# Side-chain swaps in a nanobody against an immunoglobulin domain-containing protein

Target, an immunoglobulin domain-containing protein from Boreoeutheria: MVSAVLSLLCLGLCLGSEDEMKNEKLPKPHLRALPGSEIERHSNVTFQCQSEVQNATFMLGKLQDSGYKQEQNTVGQHAEFLLVDLDPEDAGQYFCAYRTMASHEWSEKSDHLQLTVTDNLDGGRGSPPAKK

Starting nanobody, numbered sequentially: QVQLAESGGGLVQAGGSLRLSCAASGRTDSLFYMGWFRQAPGKERDFVAGINISSGSTYYADSVKGRFTITRDNYKNTLYLQMDSLKPEDTAVYYCKGSYIDSSIGITNKVWGQGTLVTVSS

Modelled complex:
């Protein structure tokens, strides 16, 4: 008796939630880089993608590189993507998105985050012209 | 998970040509980028050429544009570097690099070959 009632209520709530999620635009997540977005060559960076929903699949993508895509399921509201031993080819604009079980479509993309990888041991931004 | 093996290095006179090969094995479907880097004695490892696996787009360091050609054989999972008009400053150990996604832990990582020596004499 109680089990059947709870099942009907759960089914009703699940159906309502699915319809609502299908009609709503999923808000974009927030992407940030740790320890920052300007990283020395051979260092690591962690991208954190944060949403307002739980139990989502997150993805990390890169502009102009459609073959670059990482996915991660999580029970929380964020995912972390570790990029190891950075080189200049890792530089570029990254974004993330998420999807839920109710929506099979990705949310809007996060704001793009420019990753810069420096290999300059002189601490300069290129060679200044010889002067004086 | 992914292993890379270079071959084709050797001694060549200036103006000559060499073709380097890099055979990929293991979880090669996780690769999204491959490239060639080189390290001259006392220098840092420098980018030479790269290829995006899905798009086929190629990239070259300015110092090798027009002389070197990167290609990949999709069926053999083998990356090639054709090096023409070689100069003594091209002398270096050449490394094949692969960038891959370990989907089990959500990590983008790199794998390197052991290197192959190219010596260009004048």
């Amino acid at each position: 008796m109680v089990s059947a009632v709870l099942s009907l209520l759960c089914l009703g709530l699940c159906l309502g939630s699915e319809d609502e999620m299908k009609n709503e635009k999923l808000p974009k997540p927030h992407l940030r880089a740790l320890p920052g977005s300007e990283i020395e060559r051979h260092s690591n960076v962690t991208f954190q993608c944060q949403s307002e929903v739980q139990n989502a699949t997150f993805m990390l993508g890169k502009l102009q590189d459609s073959g670059y895509k990482q996915e991660q399921n999580t029970v929380g509201q964020h995912a972390e993507f570790l990029l190891v031993d950075l080189d200049p080819e890792d530089a570029g604009q990254y974004f993330c998105a998420y999807r839920t079980m109710a929506s099979h479509e990705w949310s809007e993309k996060s704001d793009h985050l420019q990753l810069t990888v420096t290999d300059n041991l002189d601490g300069g931004r290129g060679s200044p012209p010889a002067k004086k | 998970q992914v292993q890379l093996a270079e071959s084709g290095g050797g001694l060549v006179q200036a103006g000559g040509s060499l073709r380097l090969s890099c055979a990929a094995s293991g979880r090669t479907d996780s690769l999204f980028y491959m490239g060639w880097f080189r390290q001259a004695p006392g220098k840092e490892r420098d980018f030479v050429a790269g290829i995006n696996i899905s798009s086929g787009s190629t990239y070259y360091a300015d110092s090798v544009k027009g002389r070197f050609t990167i290609t990949r054989d999709n069926y053999k999972n083998t990356l090639y570097l054709q090096m023409d008009s070689l100069k003594p400053e091209d002398t270096a150990v050449y490394y094949c690099k692969g960038s891959y996604i370990d989907s089990s832990i959500g990590i983008t990582n790199k794998v390197w070959g052991q290197g192959t020596l190219v010596t260009v004499s004048s």

None of these nanobodies was made or assayed; all structures and binding effects were computed.

## Ser54→Asn + Thr108→Trp

This mutant was predicted to bind far more weakly than the starting design, the first incumbent, and had no reliable pose. In CDR2, Ser54 had hydrogen-bonded to the backbone of target Gly67. In CDR3, Thr108 had hydrogen-bonded to target Tyr68 and Gln70, touched Leu83 and paired its backbone with Leu82 and Val84. Tryptophan may have crowded that site, though neither swap was isolated.

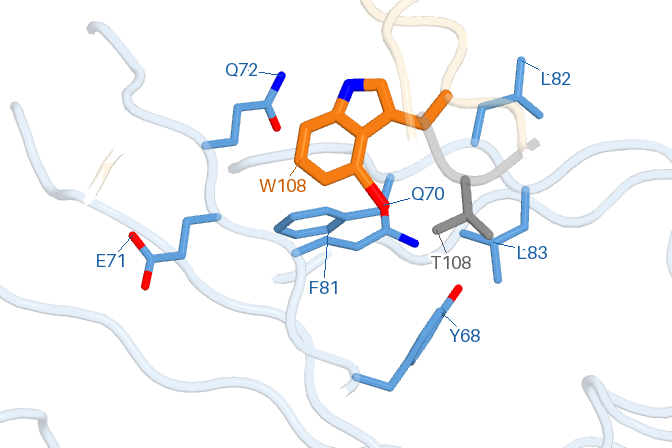
Thr108→Trp near target Tyr68, Gln70 and Leu83, with the old side chain gray, the new one orange and target residues blue. The close-ups each come from a single predicted structure, whose polar contacts are dashed; some don't hold up in repeat predictions, and the text doesn't count them.

## Ile101→Leu

Predicted affinity fell sharply with this CDR3 swap. Ile101 had rested against target Gln70, whereas the leucine mutant could not be placed with confidence. The two side chains are isomers, so shape may have mattered, but that contact hardly explained so large a loss.

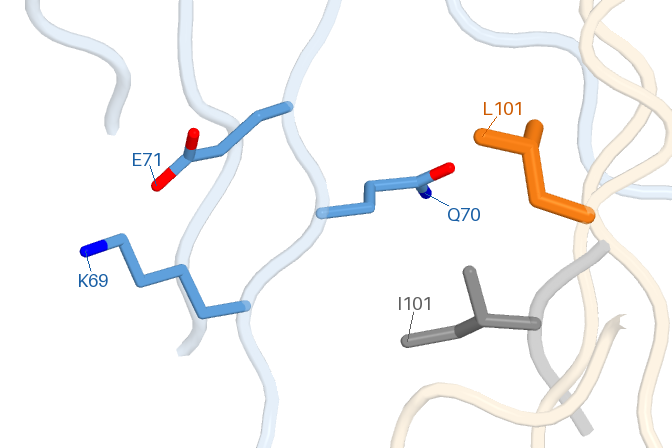
Ile101→Leu beside target Lys69, Gln70 and Glu71.

## Ile101→Leu + Lys110→Tyr

Together these swaps were expected to hurt greatly, and the pose was again uncertain. Lys110 in CDR3 had hydrogen-bonded to the backbone of target Asp85 and formed a salt bridge with Asp90, which neutral tyrosine cannot make. Since Leu101 alone had been as damaging, tyrosine's own effect remained unknown.

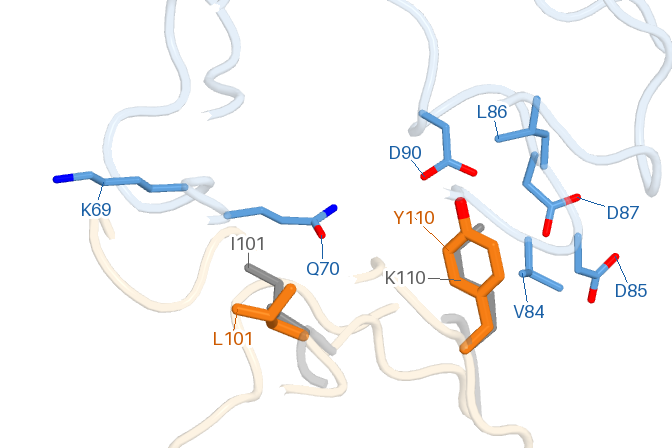
Lys110→Tyr and Ile101→Leu, overlaid on the earlier pose, near target Gln70, Asp85 and Asp90.

## Lys97→Ile

Isoleucine at this CDR3 position was predicted to be very harmful. Lys97 had formed salt bridges with target Asp87 and Glu89, and without it no dependable pose emerged. This acidic loop probably needed a positive partner.

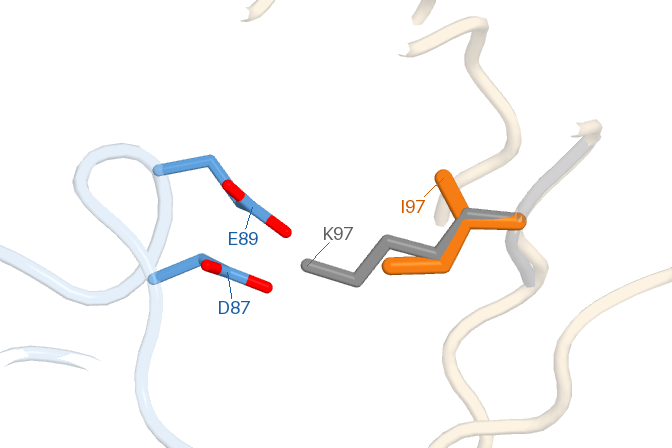
Lys97→Ile, overlaid on the earlier pose, facing target Asp87 and Glu89.

## Asn52→Pro + Ile101→Asp

Predicted binding was much weaker, and the mutant's placement was unresolved. Asn52 in CDR2 had hydrogen-bonded to target Asp65, to which proline cannot donate. Aspartate replaced the nonpolar surface that Ile101 had offered target Gln70 with a charge. Either swap could have been responsible.

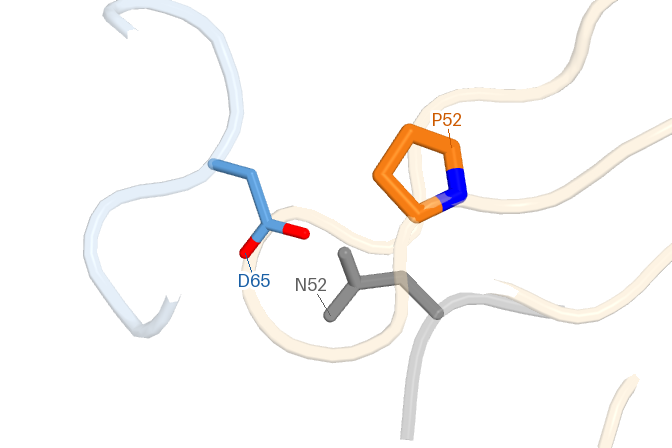
Asn52→Pro beside target Asp65.

## Ser103→Asn

This CDR3 mutant was predicted to bind more tightly and became the incumbent. Ser103 had made no lasting contact, whereas Asn103 hydrogen-bonded to the backbone of target Glu71. The longer amide side chain apparently reached a strand that serine could not.

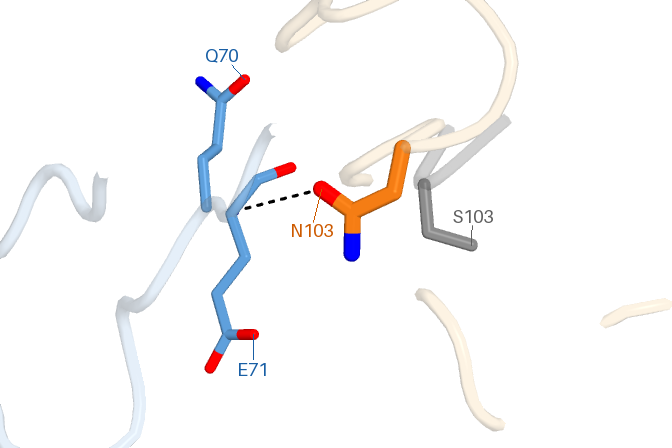
Ser103→Asn near target Gln70 and Glu71.

## Tyr33→Arg + Asn109→Asp

Predicted affinity rose, and both swaps were carried forward. Tyr33 in CDR1 had simply packed against target Glu89. Arg33 kept that contact, hydrogen-bonded to the Glu89 backbone and formed salt bridges with target Asp65 and Asp90, despite lying near the like charge of Lys62. Nanobody Phe47 and Tyr59 also engaged target Glu89.

In CDR3, Asp109 lay against target Val84, as asparagine had. Charge complementarity offered a plausible explanation, but the gain belonged to the pair.

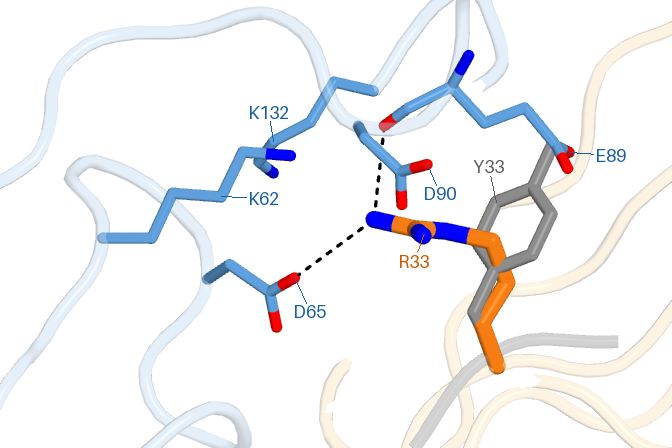
Tyr33→Arg among target Lys62, Asp65, Glu89 and Asp90.

## Thr108→Gln

Glutamine was expected to help and joined the incumbent. It preserved threonine's backbone pairing, packing and hydrogen bonds to target Tyr68 and Gln70, while adding a hydrogen bond to Asp90, presumably through its longer reach. Nanobody Arg33 and Lys110 gained salt bridges with target Glu89 and Asp85, respectively, while Arg33 and Asn52 lost their bonds to target Asp65.

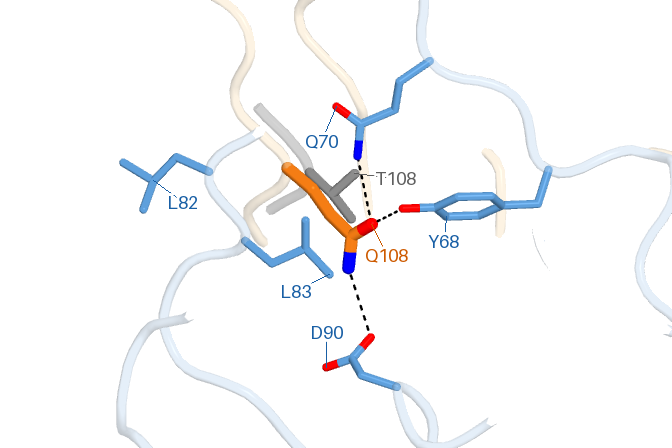
Thr108→Gln near target Tyr68, Gln70 and Asp90.

## Asp109→Leu

The leucine mutant was predicted to bind far more weakly, although it still touched target Val84. Nanobody Lys110 traded its salt bridge with target Asp85 for one with Asp90, and Asn103 stopped packing against target Glu71. Aspartate may have helped position the loop, a role that a hydrophobic match to valine could not replace.

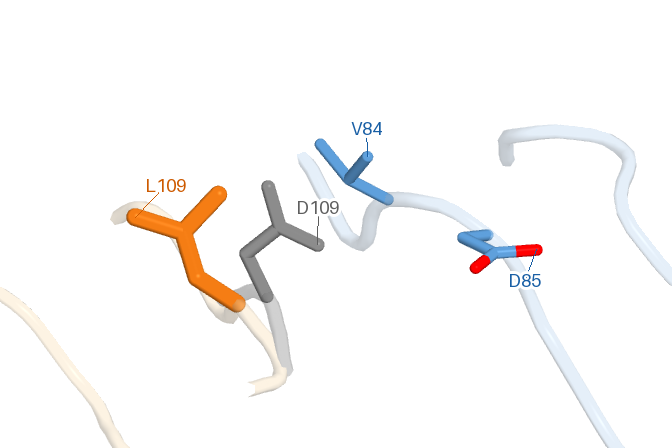
Asp109→Leu beside target Val84 and Asp85.

## Phe32→Tyr + Asp109→Asn

This pair was predicted to be harmful. Tyr32 in CDR1 still packed against target Tyr68, and Asn109 against target Val84. Nanobody Asn52 regained its bond to target Asp65, but Tyr59 lost a hydrogen bond to target Glu89 and Lys110 its salt bridge with target Asp85. These indirect changes could not be assigned to either swap.

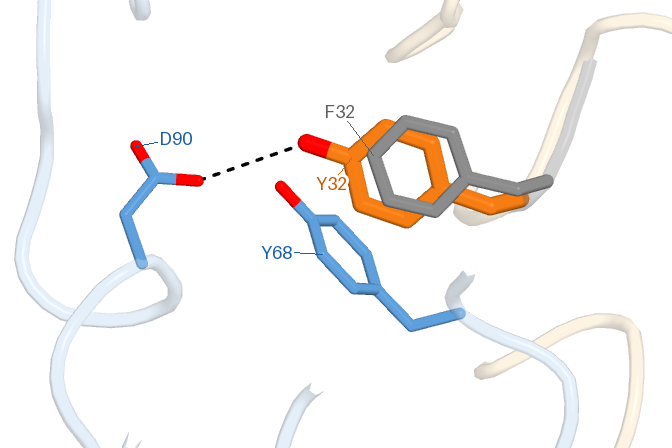
Phe32→Tyr near target Tyr68 and Asp90.

## Asn103→Tyr + Asp109→Lys

Predicted affinity fell steeply. Asn103 had hydrogen-bonded to target Glu71 and Gln72, whereas Tyr103 only grazed target Lys69. Lys109 stayed against target Val84 with its charge reversed, and nanobody Gly106 lost its backbone pairing with target Leu82. One or both swaps seemingly loosened CDR3.

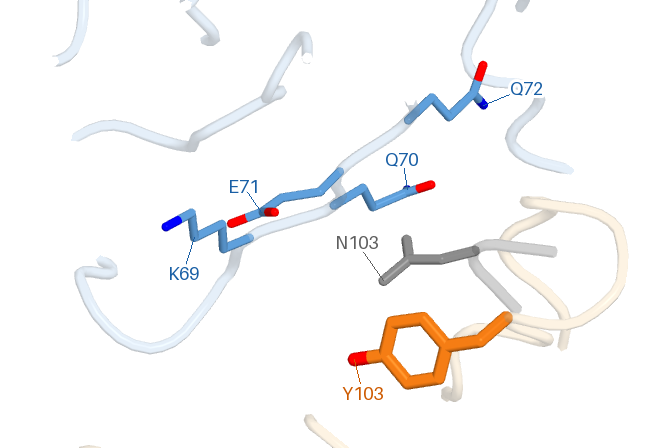
Asn103→Tyr near target Lys69, Glu71 and Gln72.

## Ser54→His + Lys110→Asn

Predicted binding was stronger, making this mutant the incumbent. Ser54 had by then only brushed target Gly67, whereas the larger histidine packed against it. Asn110 kept the hydrogen bond to the backbone of target Asp85 but gave up lysine's salt bridges with Asp85 and Asp87. Those bridges thus appeared dispensable in this combination, though neither swap could be credited alone.

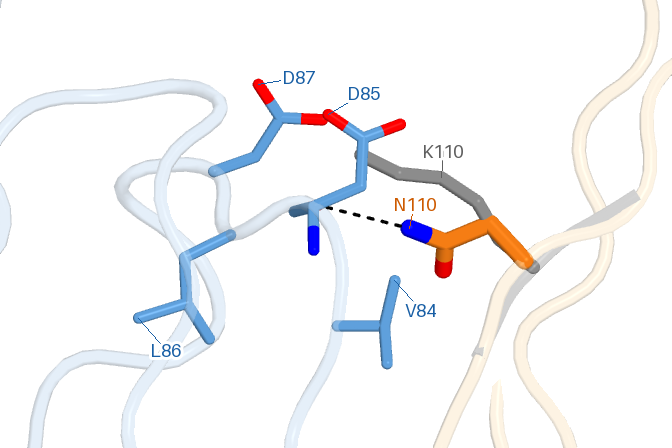
Lys110→Asn beside target Val84, Asp85 and Asp87.

## Asn103→Thr + Gln108→Thr

The two threonines were expected to hurt severely. Thr103 lost asparagine's hold on target Glu71. Thr108 kept the backbone pairing but hydrogen-bonded to target Gln70 in place of Asp90. Both side chains were probably too short, consistent with the earlier gains from amides at these positions.

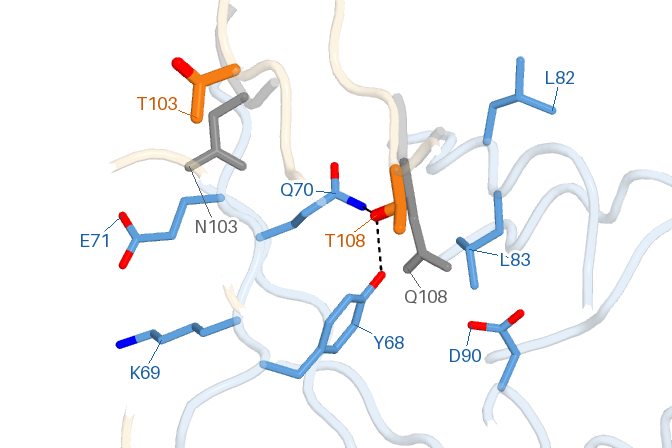
Gln108→Thr and Asn103→Thr near target Tyr68, Gln70, Glu71 and Asp90.

## Arg33→Lys + Thr58→Ile

This mutant was predicted to bind much more weakly. Lys33 retained the salt bridge with target Asp90 but lacked arginine's salt bridge and backbone hydrogen bond with Glu89. Nanobody Phe37 and Tyr59 also lost contact with target Asp87 and Glu89, respectively. Position 58 in CDR2 made no steady contact either way, suggesting, without proof, that the loss came from removing arginine's broad guanidinium group.

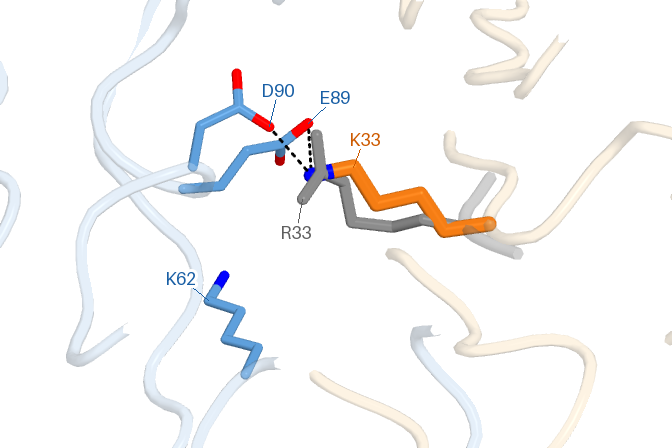
Arg33→Lys among target Lys62, Glu89 and Asp90.

## Gln108→Ile

Isoleucine was predicted to be highly harmful and left no trustworthy pose. It could not reproduce glutamine's hydrogen bonds to target Tyr68 and Asp90. Since similarly branched threonine had supported a pose, missing polarity was a likelier cause than branching.

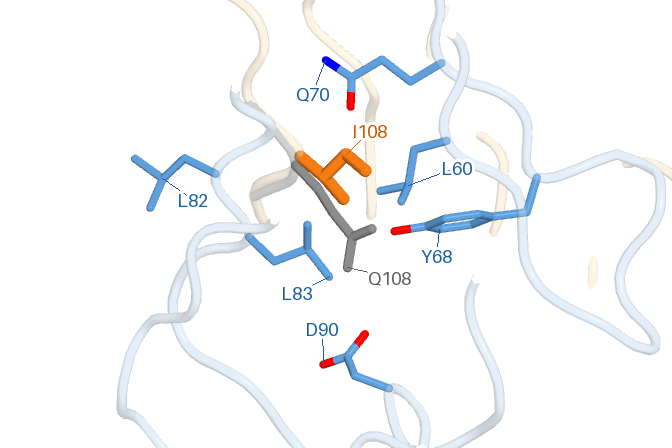
Gln108→Ile near target Tyr68, Leu83 and Asp90.

## Thr58→Glu

Glutamate was predicted to be harmless but of no benefit, so the incumbent stood. Neither side chain steadily touched the target, which probably explained why the added charge mattered little.

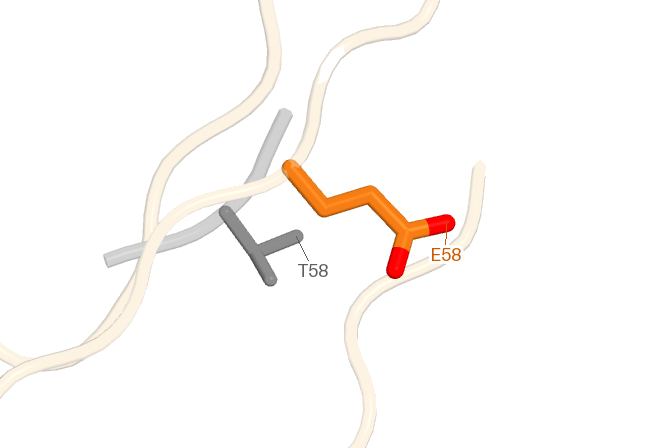
Thr58→Glu, with no target residue close enough to be drawn.

## Gln108→Tyr

With tyrosine, predicted affinity fell sharply and the pose became uncertain. Its hydroxyl can form hydrogen bonds, but the rigid ring probably did not fit where glutamine had lain against target Tyr68 and Leu83. This agreed with the earlier tryptophan-containing mutant.

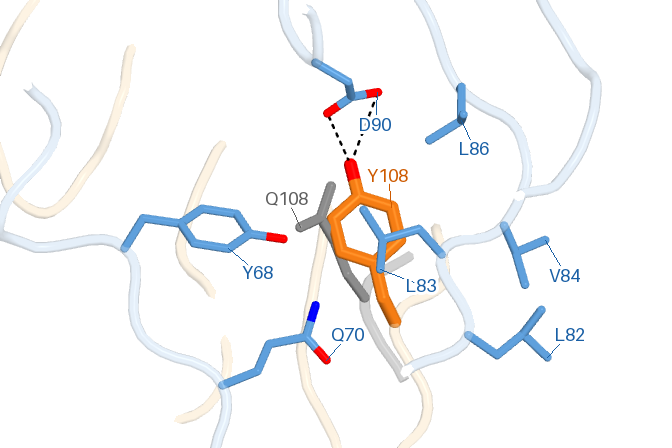
Gln108→Tyr near target Tyr68, Leu83 and Asp90.

## The final design

The best design carried Tyr33→Arg + Ser54→His + Ser103→Asn + Thr108→Gln + Asn109→Asp + Lys110→Asn. It was predicted to bind far more tightly than the starting nanobody, with a confidently modelled interface.

Final sequence: QVQLAESGGGLVQAGGSLRLSCAASGRTDSLFRMGWFRQAPGKERDFVAGINIHSGSTYYADSVKGRFTITRDNYKNTLYLQMDSLKPEDTAVYYCKGSYIDNSIGIQDNVWGQGTLVTVSS

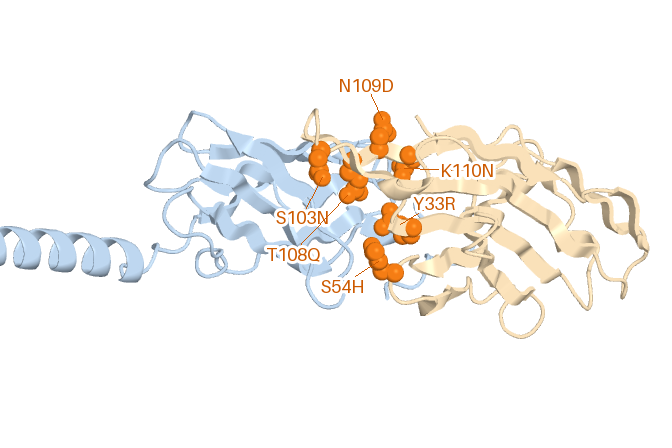
The final complex, with the target pale blue, the nanobody pale orange and side chains differing from the start as orange spheres.

## What this target favors

The predictions favored a CDR3 whose backbone, at Gly106 and Gln108, paired with the target strand at Leu82 and Val84. Position 108 did best with a slender polar side chain reaching target Tyr68 and Asp90; isoleucine and aromatic rings were disfavored. Asn103 suited the backbone of target Glu71, and Ile101, against target Tyr68 and Gln70, did not tolerate even leucine.

The target's acidic Asp87, Glu89 and Asp90 favored positive partners: lysine at nanobody position 97 and, probably, arginine rather than lysine at 33. Positive charge was not needed at 110, where asparagine accompanied by His54 did well. Position 109 favored aspartate despite touching target Val84, while position 58 offered no gain. Overall, the predictions favored precisely placed polar and charged groups, and argued against replacing them with hydrophobic bulk.